Engineer: How does a nanobody hold a site made entirely of loops, where charged side chains sit among exposed rings and backbone groups? The target is a DNA/RNA non-specific endonuclease from Microbacteriaceae, possibly just one domain of it.

Target sequence: MPREQLDQLPIVRDGSHFDANGDLTPNTWYQTGEHEYIYHTDANGHIDRFIADDVQLKTHDGRLPHDGNTPGKLPGDHAGHLIADGLGGSPFRDNLVSMLSTHNLSSFRKLEIAWERALLSDPPGRVSVEARIINDPTGRPQRFEIRSVINGRRVDLDLNQ

Starting nanobody: QVQLQESGGGLVQAGGSLRLSCAAAGRTDDIDEYGWFRQAPGKEREFVGTMLWSSGSTYYADSVKGRFIISRDNAKNTVYLQMNSLKPEDTAVYYCAASGPDQVAGRKYDYWGQGTQVTVSS

This is the structural model for those sequences.
């Protein structure tokens, strides 16, 4: 999404993306995490997009433990970060989805490593990411469509689960 | 089953402080996260802040960030909300909520307290 369109989005930044019951507000653009990456929820309040226009390394020491409970979680799933802890992603449910452990530990992780390598270069590289997530009725992702640009080069990943 | 009981509410002048407590009883070993919510008269309940039990990591609504602090006492199974620099706009019934591993129908918080009244006079 072009930067001009991002600037026009009605983005919730004040924590009200958590509703009266602590669930994610439906049909809502919001920001969360150390670098205020952008997310969107579908009509059922499940994350269906995230946008990191300028991916950055975390500023906190160590790894933050995260919420283990995500919508539609099945045996063999992890509560997987959409944006990794090492990139400043929130440890709360506003950045977590139910993800097959094999995706979380392999395909998605390999892409994250490529982003991290670029950011750790001298001089540091530039990474941008946009993703679409298609959820089932329980809120478990059925498909991830991840589109990244690493130093001007596209690196894409599509996952089904 | 988990039971939550809030306490520490009351009347305080603007600029003052209060500390709310949320005592958890029952099957508390599996609680992953505690949340604080509030409801002013005639308004919808709103999110105040949350804390992951294992790490103590917190997140706050902007309206309270820098003024409210969530903390815990692991031995007492108690979560606190320290409310500083209170404003009349903070007047509300404050609720504690908890999330366990057996989430119902994808709901984040399964257990809720009865609430404690905080009134901030100008």
């Amino acid at each position: 999404m072009p930067r001009e369109q991002l600037d026009q989005l009605p983005i919730v930044r004040d924590g009200s993306h958590f509703d009266a019951n602590g669930d994610l507000t439906p049909n809502t653009w919001y920001q969360t995490g150390e670098h205020e990456y952008i997310y969107h929820t579908d009509a059922n309040g499940h994350i269906d997009r995230f946008i990191a226009d300028d991916v950055q390394l975390k500023t906190h020491d160590g790894r933050l433990p995260h919420d283990g409970n995500t919508p539609g979680k099945l045996p063999g799933d992890h509560a997987g970060h959409l944006i990794a802890d090492g990139l400043g992603g929130s440890p709360f449910r506003d950045n977590l989805v139910s993800m097959l452990s094999t995706h979380n530990l392999s395909s998605f992780r390999k892409l994250e490593i490529a982003w991290e390598r670029a950011l750790l270069s001298d001089p540091p590289g530039r990474v941008s990411v946009e993703a679409r997530i298609i959820n089932d009725p329980t809120g478990r992702p059925q498909r991830f469509e991840i589109r990244s640009v690493i130093n001007g080069r596209r690196v894409d990943l599509d996952l089904n689960q | 089953q988990v039971q939550l009981q809030e306490s520490g509410g009351g009347l305080v002048q603007a600029g003052g402080s209060l500390r709310l407590s949320c005592a958890a009883a029952g099957r508390t070993d599996d609680i992953d996260e505690y949340g604080w919510f509030r409801q002013a008269p005639g308004k919808e309940r709103e999110f105040v802040g949350t804390m992951l039990w294992s790490s103590g990591s917190t997140y706050y609504a902007d309206s309270v960030k820098g003024r409210f602090i969530i903390s815990r006492d692991n031995a007492k199974n108690t979560v606190y909300l320290q409310m500083n620099s209170l404003k009349p706009e903070d007047t509300a019934v404050y609720y504690c909520a908890a999330s366990g591993p057996d989430q119902v129908a994808g709901r984040k918080y399964d257990y809720w307290g009865q609430g404690t009244q905080v009134t901030v006079s100008s």

Analyst: It has to cover the nonpolar surfaces while giving the polar groups partners. At the start, the binder's CDR2 lies against target Phe92, its framework meets the loop from Asp14 to Gly22, and its CDR3 reaches Asp23, Asn69 and Arg93. Numbering is sequential along each chain, not an antibody scheme. Every structure and change in binding here is computed, not measured.

Engineer: The first trial takes glutamate 33 to proline, in CDR1. What happens?

Analyst: That is predicted to boost binding, and it becomes the running best. Glu33 packs on target Phe92 but sits near the like-charged Asp67, whereas proline rests against Asp67 with no charge. Binder Asp32 also loses its proximity to that acid and now bonds to target Asn69 through its backbone, while binder Arg107 gives up a salt bridge with Asp23. Reduced repulsion may help in this setting, though several contacts shift at once.

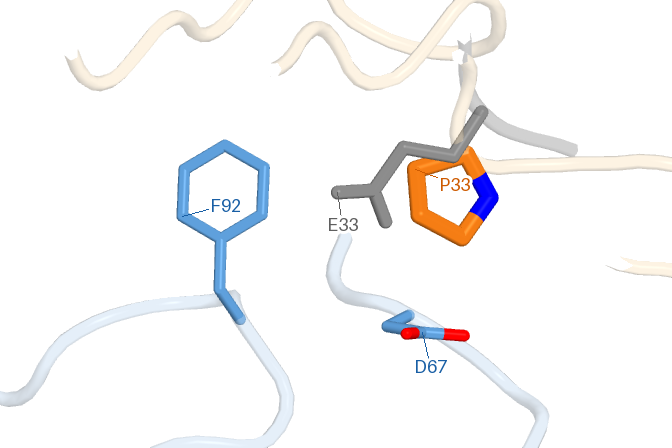
Glutamate 33 to proline beside target Asp67 and Phe92, with the old side chain gray, the new one orange and target residues blue. Only one of the repeated predictions is pictured each time, with dashes for its possible hydrogen bonds; the text follows the consensus of the predictions, so the two can differ.

Engineer: What about valine 104 to tyrosine, in CDR3?

Analyst: Predicted affinity is essentially unchanged, so the running best keeps valine. Valine has no steady partner, and tyrosine only grazes target Gly72, presumably burying too little surface to matter.

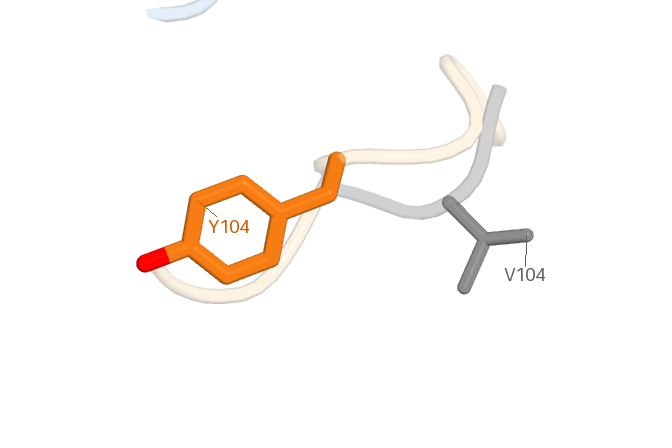
Valine 104 to tyrosine, with no target residue close enough to be drawn.

Engineer: And leucine 52 to phenylalanine, in CDR2?

Analyst: This is expected to be a much weaker binder, and it is dropped. Leu52 nestles among target His66, Asp67, Pro91 and Phe92. With phenylalanine, no reliable binding arrangement emerges. Both side chains are hydrophobic, so I infer that shape matters, and a rigid ring may not fit where branched leucine does.

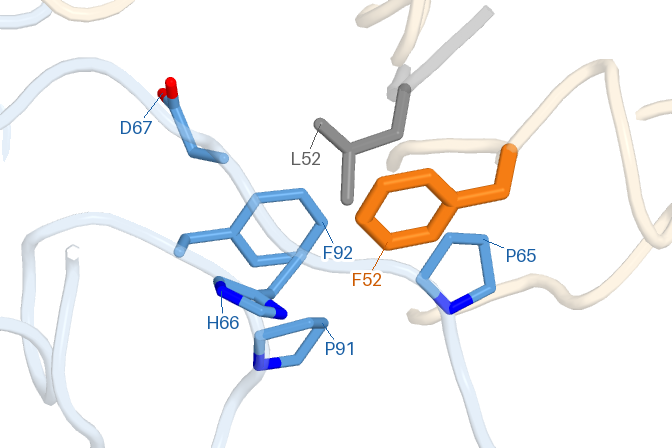
Leucine 52 to phenylalanine among target His66, Asp67, Pro91 and Phe92.

Engineer: Next come aspartate 29 to serine, serine 57 to tyrosine, proline 101 to arginine and alanine 105 to glycine.

Analyst: Together they are predicted to stabilize the complex, and all four enter the running best. In CDR2, Ser57 only brushes target Leu64, Pro91 and Phe92, while tyrosine lies against them, a natural use for an aromatic ring. Binder positions 29 and 105 make no steady contact before or after, and 101 still just skims target Asn69. Binder Gln103 stops packing on Asn69, and binder Lys108 loses its contact with Gly22 and its proximity to the positive Arg93. Tyr57 is the likeliest contributor, but this trial cannot isolate it.

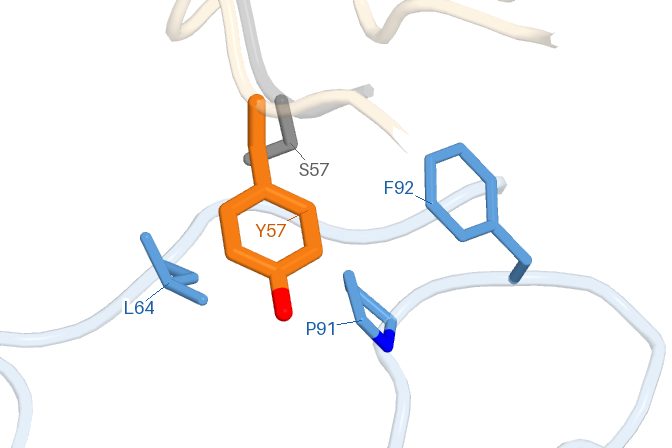
Serine 57 to tyrosine beside target Leu64, Pro91 and Phe92.

Engineer: How do aspartate 102 to glutamine and tyrosine 109 to arginine fare?

Analyst: Predicted affinity falls sharply, with no dependable placement of the binder, so neither is kept. In CDR3, Asp102 hardly reaches target Asn69, while Tyr109 lies on Gly22. Glycine leaves backbone exposed for a flat ring to cover, which arginine may do less well, though either change could be responsible.

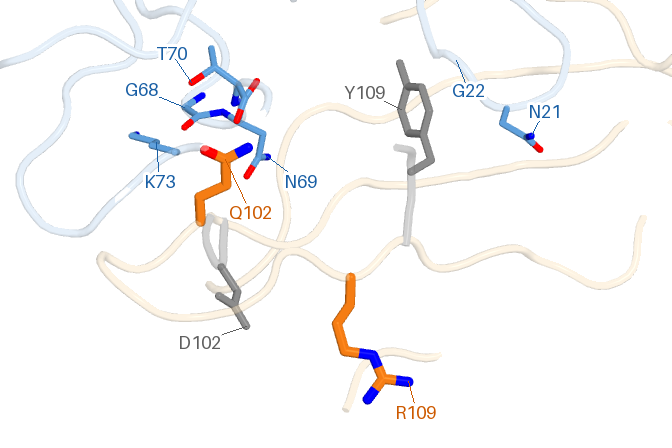
Aspartate 102 to glutamine and tyrosine 109 to arginine, laid onto the earlier pose near target Gly22 and Asn69.

Engineer: Suppose we take proline 33 to histidine and serine 55 to leucine.

Analyst: The pair is computed to be strongly unfavorable and is discarded. Binder Pro33 sits against target Asp67, and binder Ser55 against Pro65. Both replacements are bulkier and might crowd that loop, but the variant's position is too uncertain to show it.

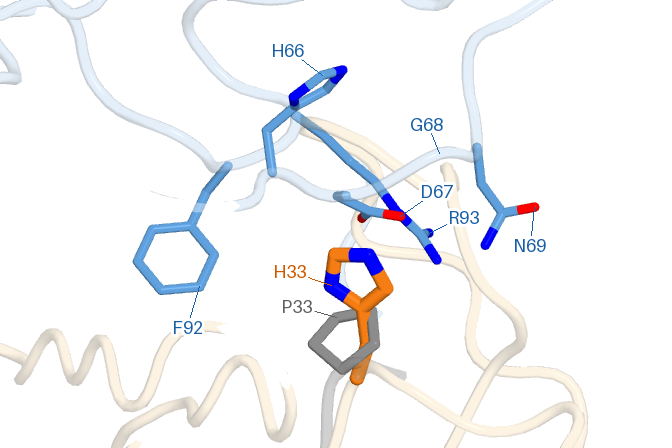
Proline 33 to histidine, laid onto the earlier pose near target Asp67 and Phe92.

Engineer: What of aspartate 32 to threonine with tyrosine 57 to leucine?

Analyst: They are predicted to diminish binding greatly, leaving no trustworthy model of the complex, and the running best stands. Binder Asp32 only lightly touches target Asp67 and Asn69, whereas Tyr57 covers Leu64, Pro91 and Phe92. Leucine may lack the ring's reach, although an effect of threonine on CDR1 cannot be excluded.

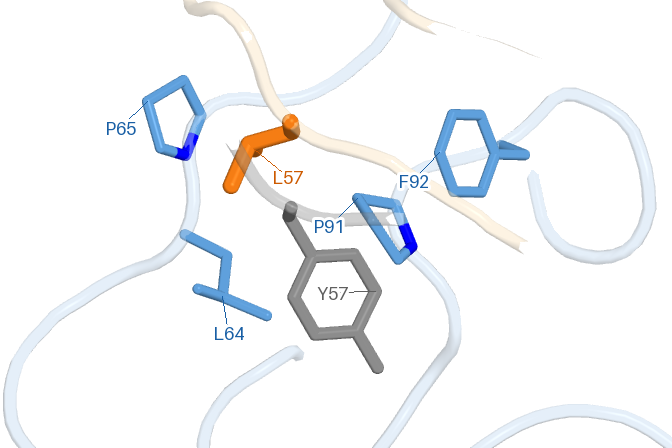
Tyrosine 57 to leucine near target Leu64, Pro91 and Phe92.

Engineer: Now threonine 50 to tryptophan, tyrosine 59 to threonine, glutamine 103 to tryptophan and arginine 107 to valine.

Analyst: A far weaker binder is expected, with no settled pose, and the set is rejected. Binder Thr50 packs on target Phe92, and Tyr59 spans Gly15, His17, Phe18 and Phe92. Binder Gln103 grazes Asn69 and Lys73, and the backbone of Arg107 bonds to Arg93. Adding bulk at 50 while removing the ring at 59 plausibly spoils the fit around Phe92, but the four effects cannot be separated.

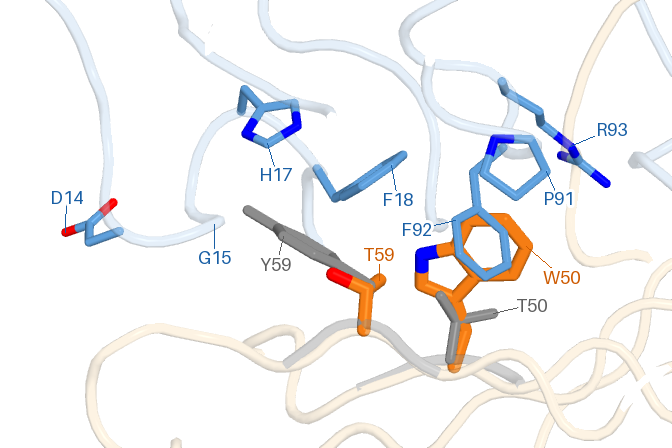
Tyrosine 59 to threonine and threonine 50 to tryptophan, laid onto the earlier pose near target His17, Phe18 and Phe92.

Engineer: And threonine 50 to serine, threonine 58 to serine, serine 99 to glutamine and lysine 108 to leucine?

Analyst: These are predicted to destabilize the complex severely, so none is carried forward. Each binder threonine gives up a methyl group near target Phe92, which Thr50 packs on and Thr58 just touches. In the running best, binder Ser99 hydrogen-bonds to Arg93 and Lys108 lies against Asp23. The variant cannot be placed with confidence, so which contact matters remains open.

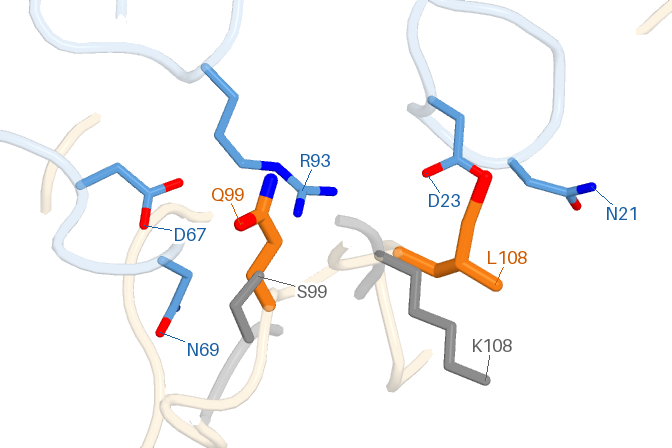
Lysine 108 to leucine and serine 99 to glutamine near target Asp23, Asn69 and Arg93.

Engineer: What does valine 104 to tyrosine do on the present running best?

Analyst: Here predicted affinity falls, and valine stays. Unlike valine, the ring reaches target Pro75, and binder Tyr59 gains a hydrogen bond to the backbone of Gly15. However, the backbone of binder Gly100 loses its bond to Asn69. The new packing may come at a cost to how CDR3 sits.

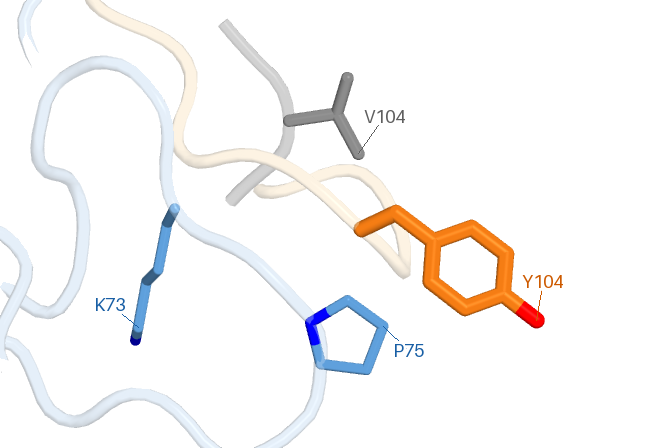
Valine 104 to tyrosine near target Lys73 and Pro75, with the old binder laid onto the new pose.

Engineer: How about proline 33 to glutamate with lysine 108 to threonine?

Analyst: That combination is computed to be highly unfavorable, has no convincing pose and is set aside. It alters binder Pro33, against target Asp67, and binder Lys108, against Asp23. Adding an acid while removing a base may sit badly with those aspartates, but neither change can be blamed alone.

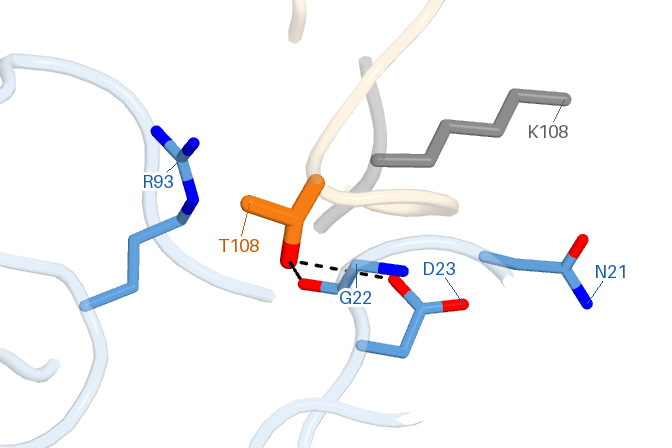
Lysine 108 to threonine near target Gly22, Asp23 and Arg93.

Engineer: Within CDR3, take serine 99 to asparagine, glycine 100 to serine, arginine 101 to lysine and lysine 108 to leucine.

Analyst: The set is predicted to diminish binding and is not kept. Binder Asn99 loses serine's bond to target Arg93, making only glancing contacts. Position 100 keeps its backbone bond to Asn69, and 101 still skims that residue. Binder Leu108 packs on Phe18, Gly22 and Arg93 and bonds through its backbone to Asp23, while binder Gly106 gains a backbone bond to Arg93. Leucine can therefore be accommodated, but the added contacts perhaps fail to offset losing a positive charge near the target's acids.

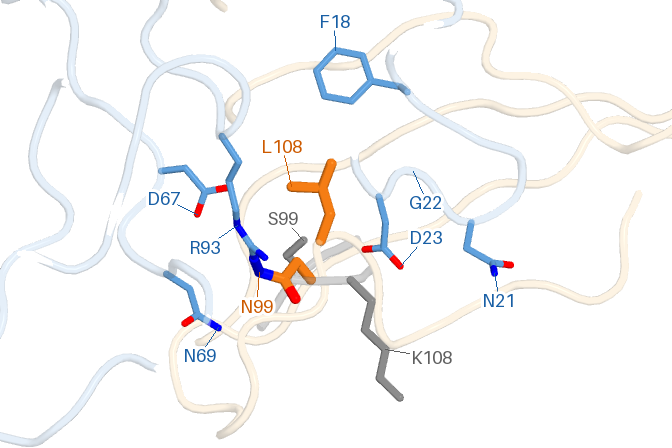
Lysine 108 to leucine and serine 99 to asparagine near target Phe18, Asp23 and Arg93.

Engineer: What follows from leucine 52 to glutamine, tyrosine 57 to glycine, glycine 106 to alanine and arginine 107 to leucine?

Analyst: Predicted affinity drops steeply, the binder's placement becomes unreliable, and the running best holds. Binder Leu52 and Tyr57 both cover target Pro91 and Phe92, so a polar amide and a missing side chain probably leave that patch poorly matched. The CDR3 changes may contribute too, since Gly106 lies just beside target Thr70 and the backbone of Arg107 bonds to Arg93.

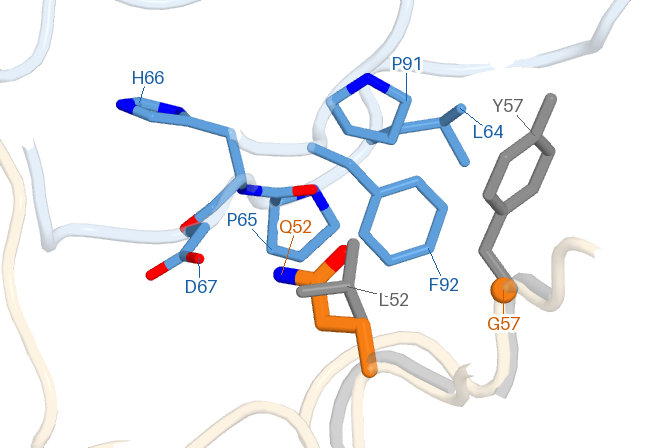
Leucine 52 to glutamine and tyrosine 57 to glycine, laid onto the earlier pose near target Leu64, Pro91 and Phe92.

Engineer: And aspartate 32 to glycine, leucine 52 to glutamate, tyrosine 57 to histidine and aspartate 102 to glutamate?

Analyst: This variant is expected to bind far more weakly, yields no credible pose and is dropped. Both binder aspartates touch the target only slightly, around Asn69. My suspicion falls on CDR2, where glutamate would bring negative charge beside target Asp67 and histidine offers a smaller, more polar ring to Leu64, Pro91 and Phe92.

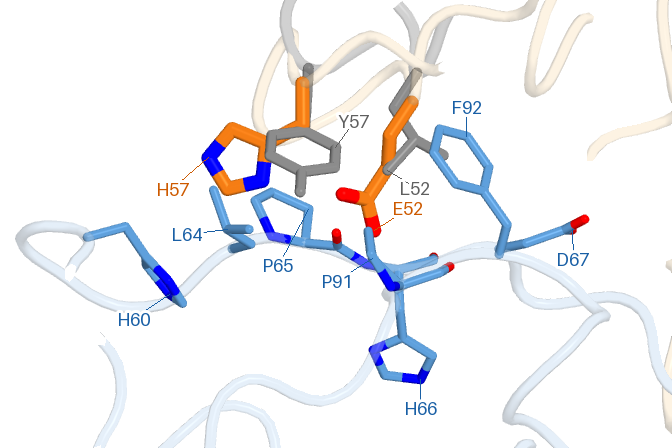
Leucine 52 to glutamate and tyrosine 57 to histidine, laid onto the earlier pose near target Asp67, Pro91 and Phe92.

Engineer: What about proline 33 to glutamate together with valine 104 to tyrosine?

Analyst: The pair is predicted to boost binding and joins the running best. Where valine has no partner, binder Tyr104 packs on target Lys73, Leu74 and Pro75. Binder Glu33 regains Phe92, although it and Asp32 again sit near the like-charged Asp67. Binder Asp32 gains a bond to the backbone of Gly68, and Gly106 a backbone bond to Arg93, while Ser99 loses its bond to Arg93 and Gly100 its bond to Asn69. Tyrosine alone is computed to be unfavorable on this same background, so Glu33 may allow a pose that seats the ring more fully.

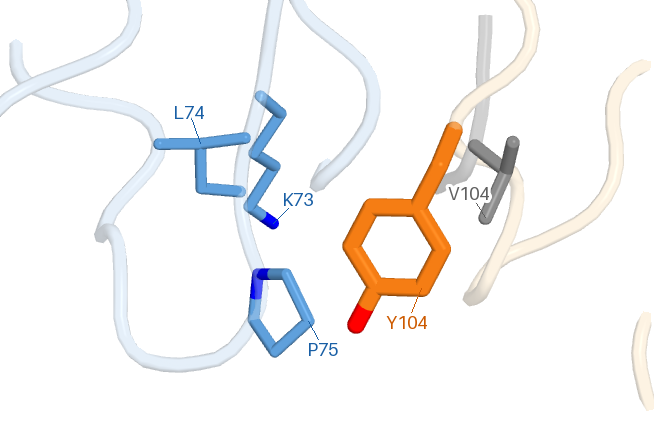
Valine 104 to tyrosine beside target Lys73, Leu74 and Pro75.

Engineer: Which design is best overall?

Analyst: That last one, which is expected to be a much stronger binder than the start and has a confidently modelled interface. It carries Ser29, Tyr57, Arg101, Tyr104 and Gly105, with the original Glu33 restored.

Final nanobody: QVQLQESGGGLVQAGGSLRLSCAAAGRTSDIDEYGWFRQAPGKEREFVGTMLWSSGYTYYADSVKGRFIISRDNAKNTVYLQMNSLKPEDTAVYYCAASGRDQYGGRKYDYWGQGTQVTVSS

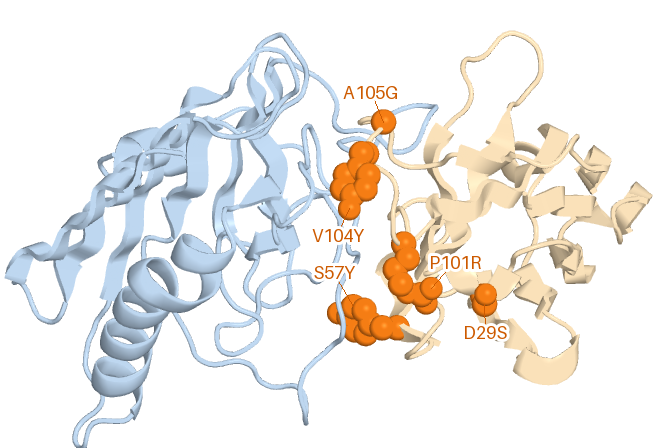
The whole final complex, with the target pale blue, the binder pale orange and side chains that differ from the start as orange spheres.

Engineer: So what does this target want from a binder?

Analyst: The predictions favor a close-fitting cover over target Pro91 and Phe92, with small Thr50, branched Leu52 and aromatic Tyr57 and Tyr59 on the binder. In CDR3, they favor Lys108, which finally forms a salt bridge with target Asp67, a flat Tyr109 over Gly22, and hydrogen bonds to Asp23, Asn69 and Arg93. Binder Tyr104 is favored over the Lys73 to Pro75 stretch when accompanied by Glu33. The binder's framework residues Phe37, Arg45, Phe47, Asp62 and Trp112 hold the target loop from Asp14 to Gly22, though no trial tests them.

The clearest thing to avoid is phenylalanine at 52. With less certainty, because the changes come in groups, the predictions also disfavor polar residues there, smaller side chains at 57 or 59, and losing the positive charge at 108.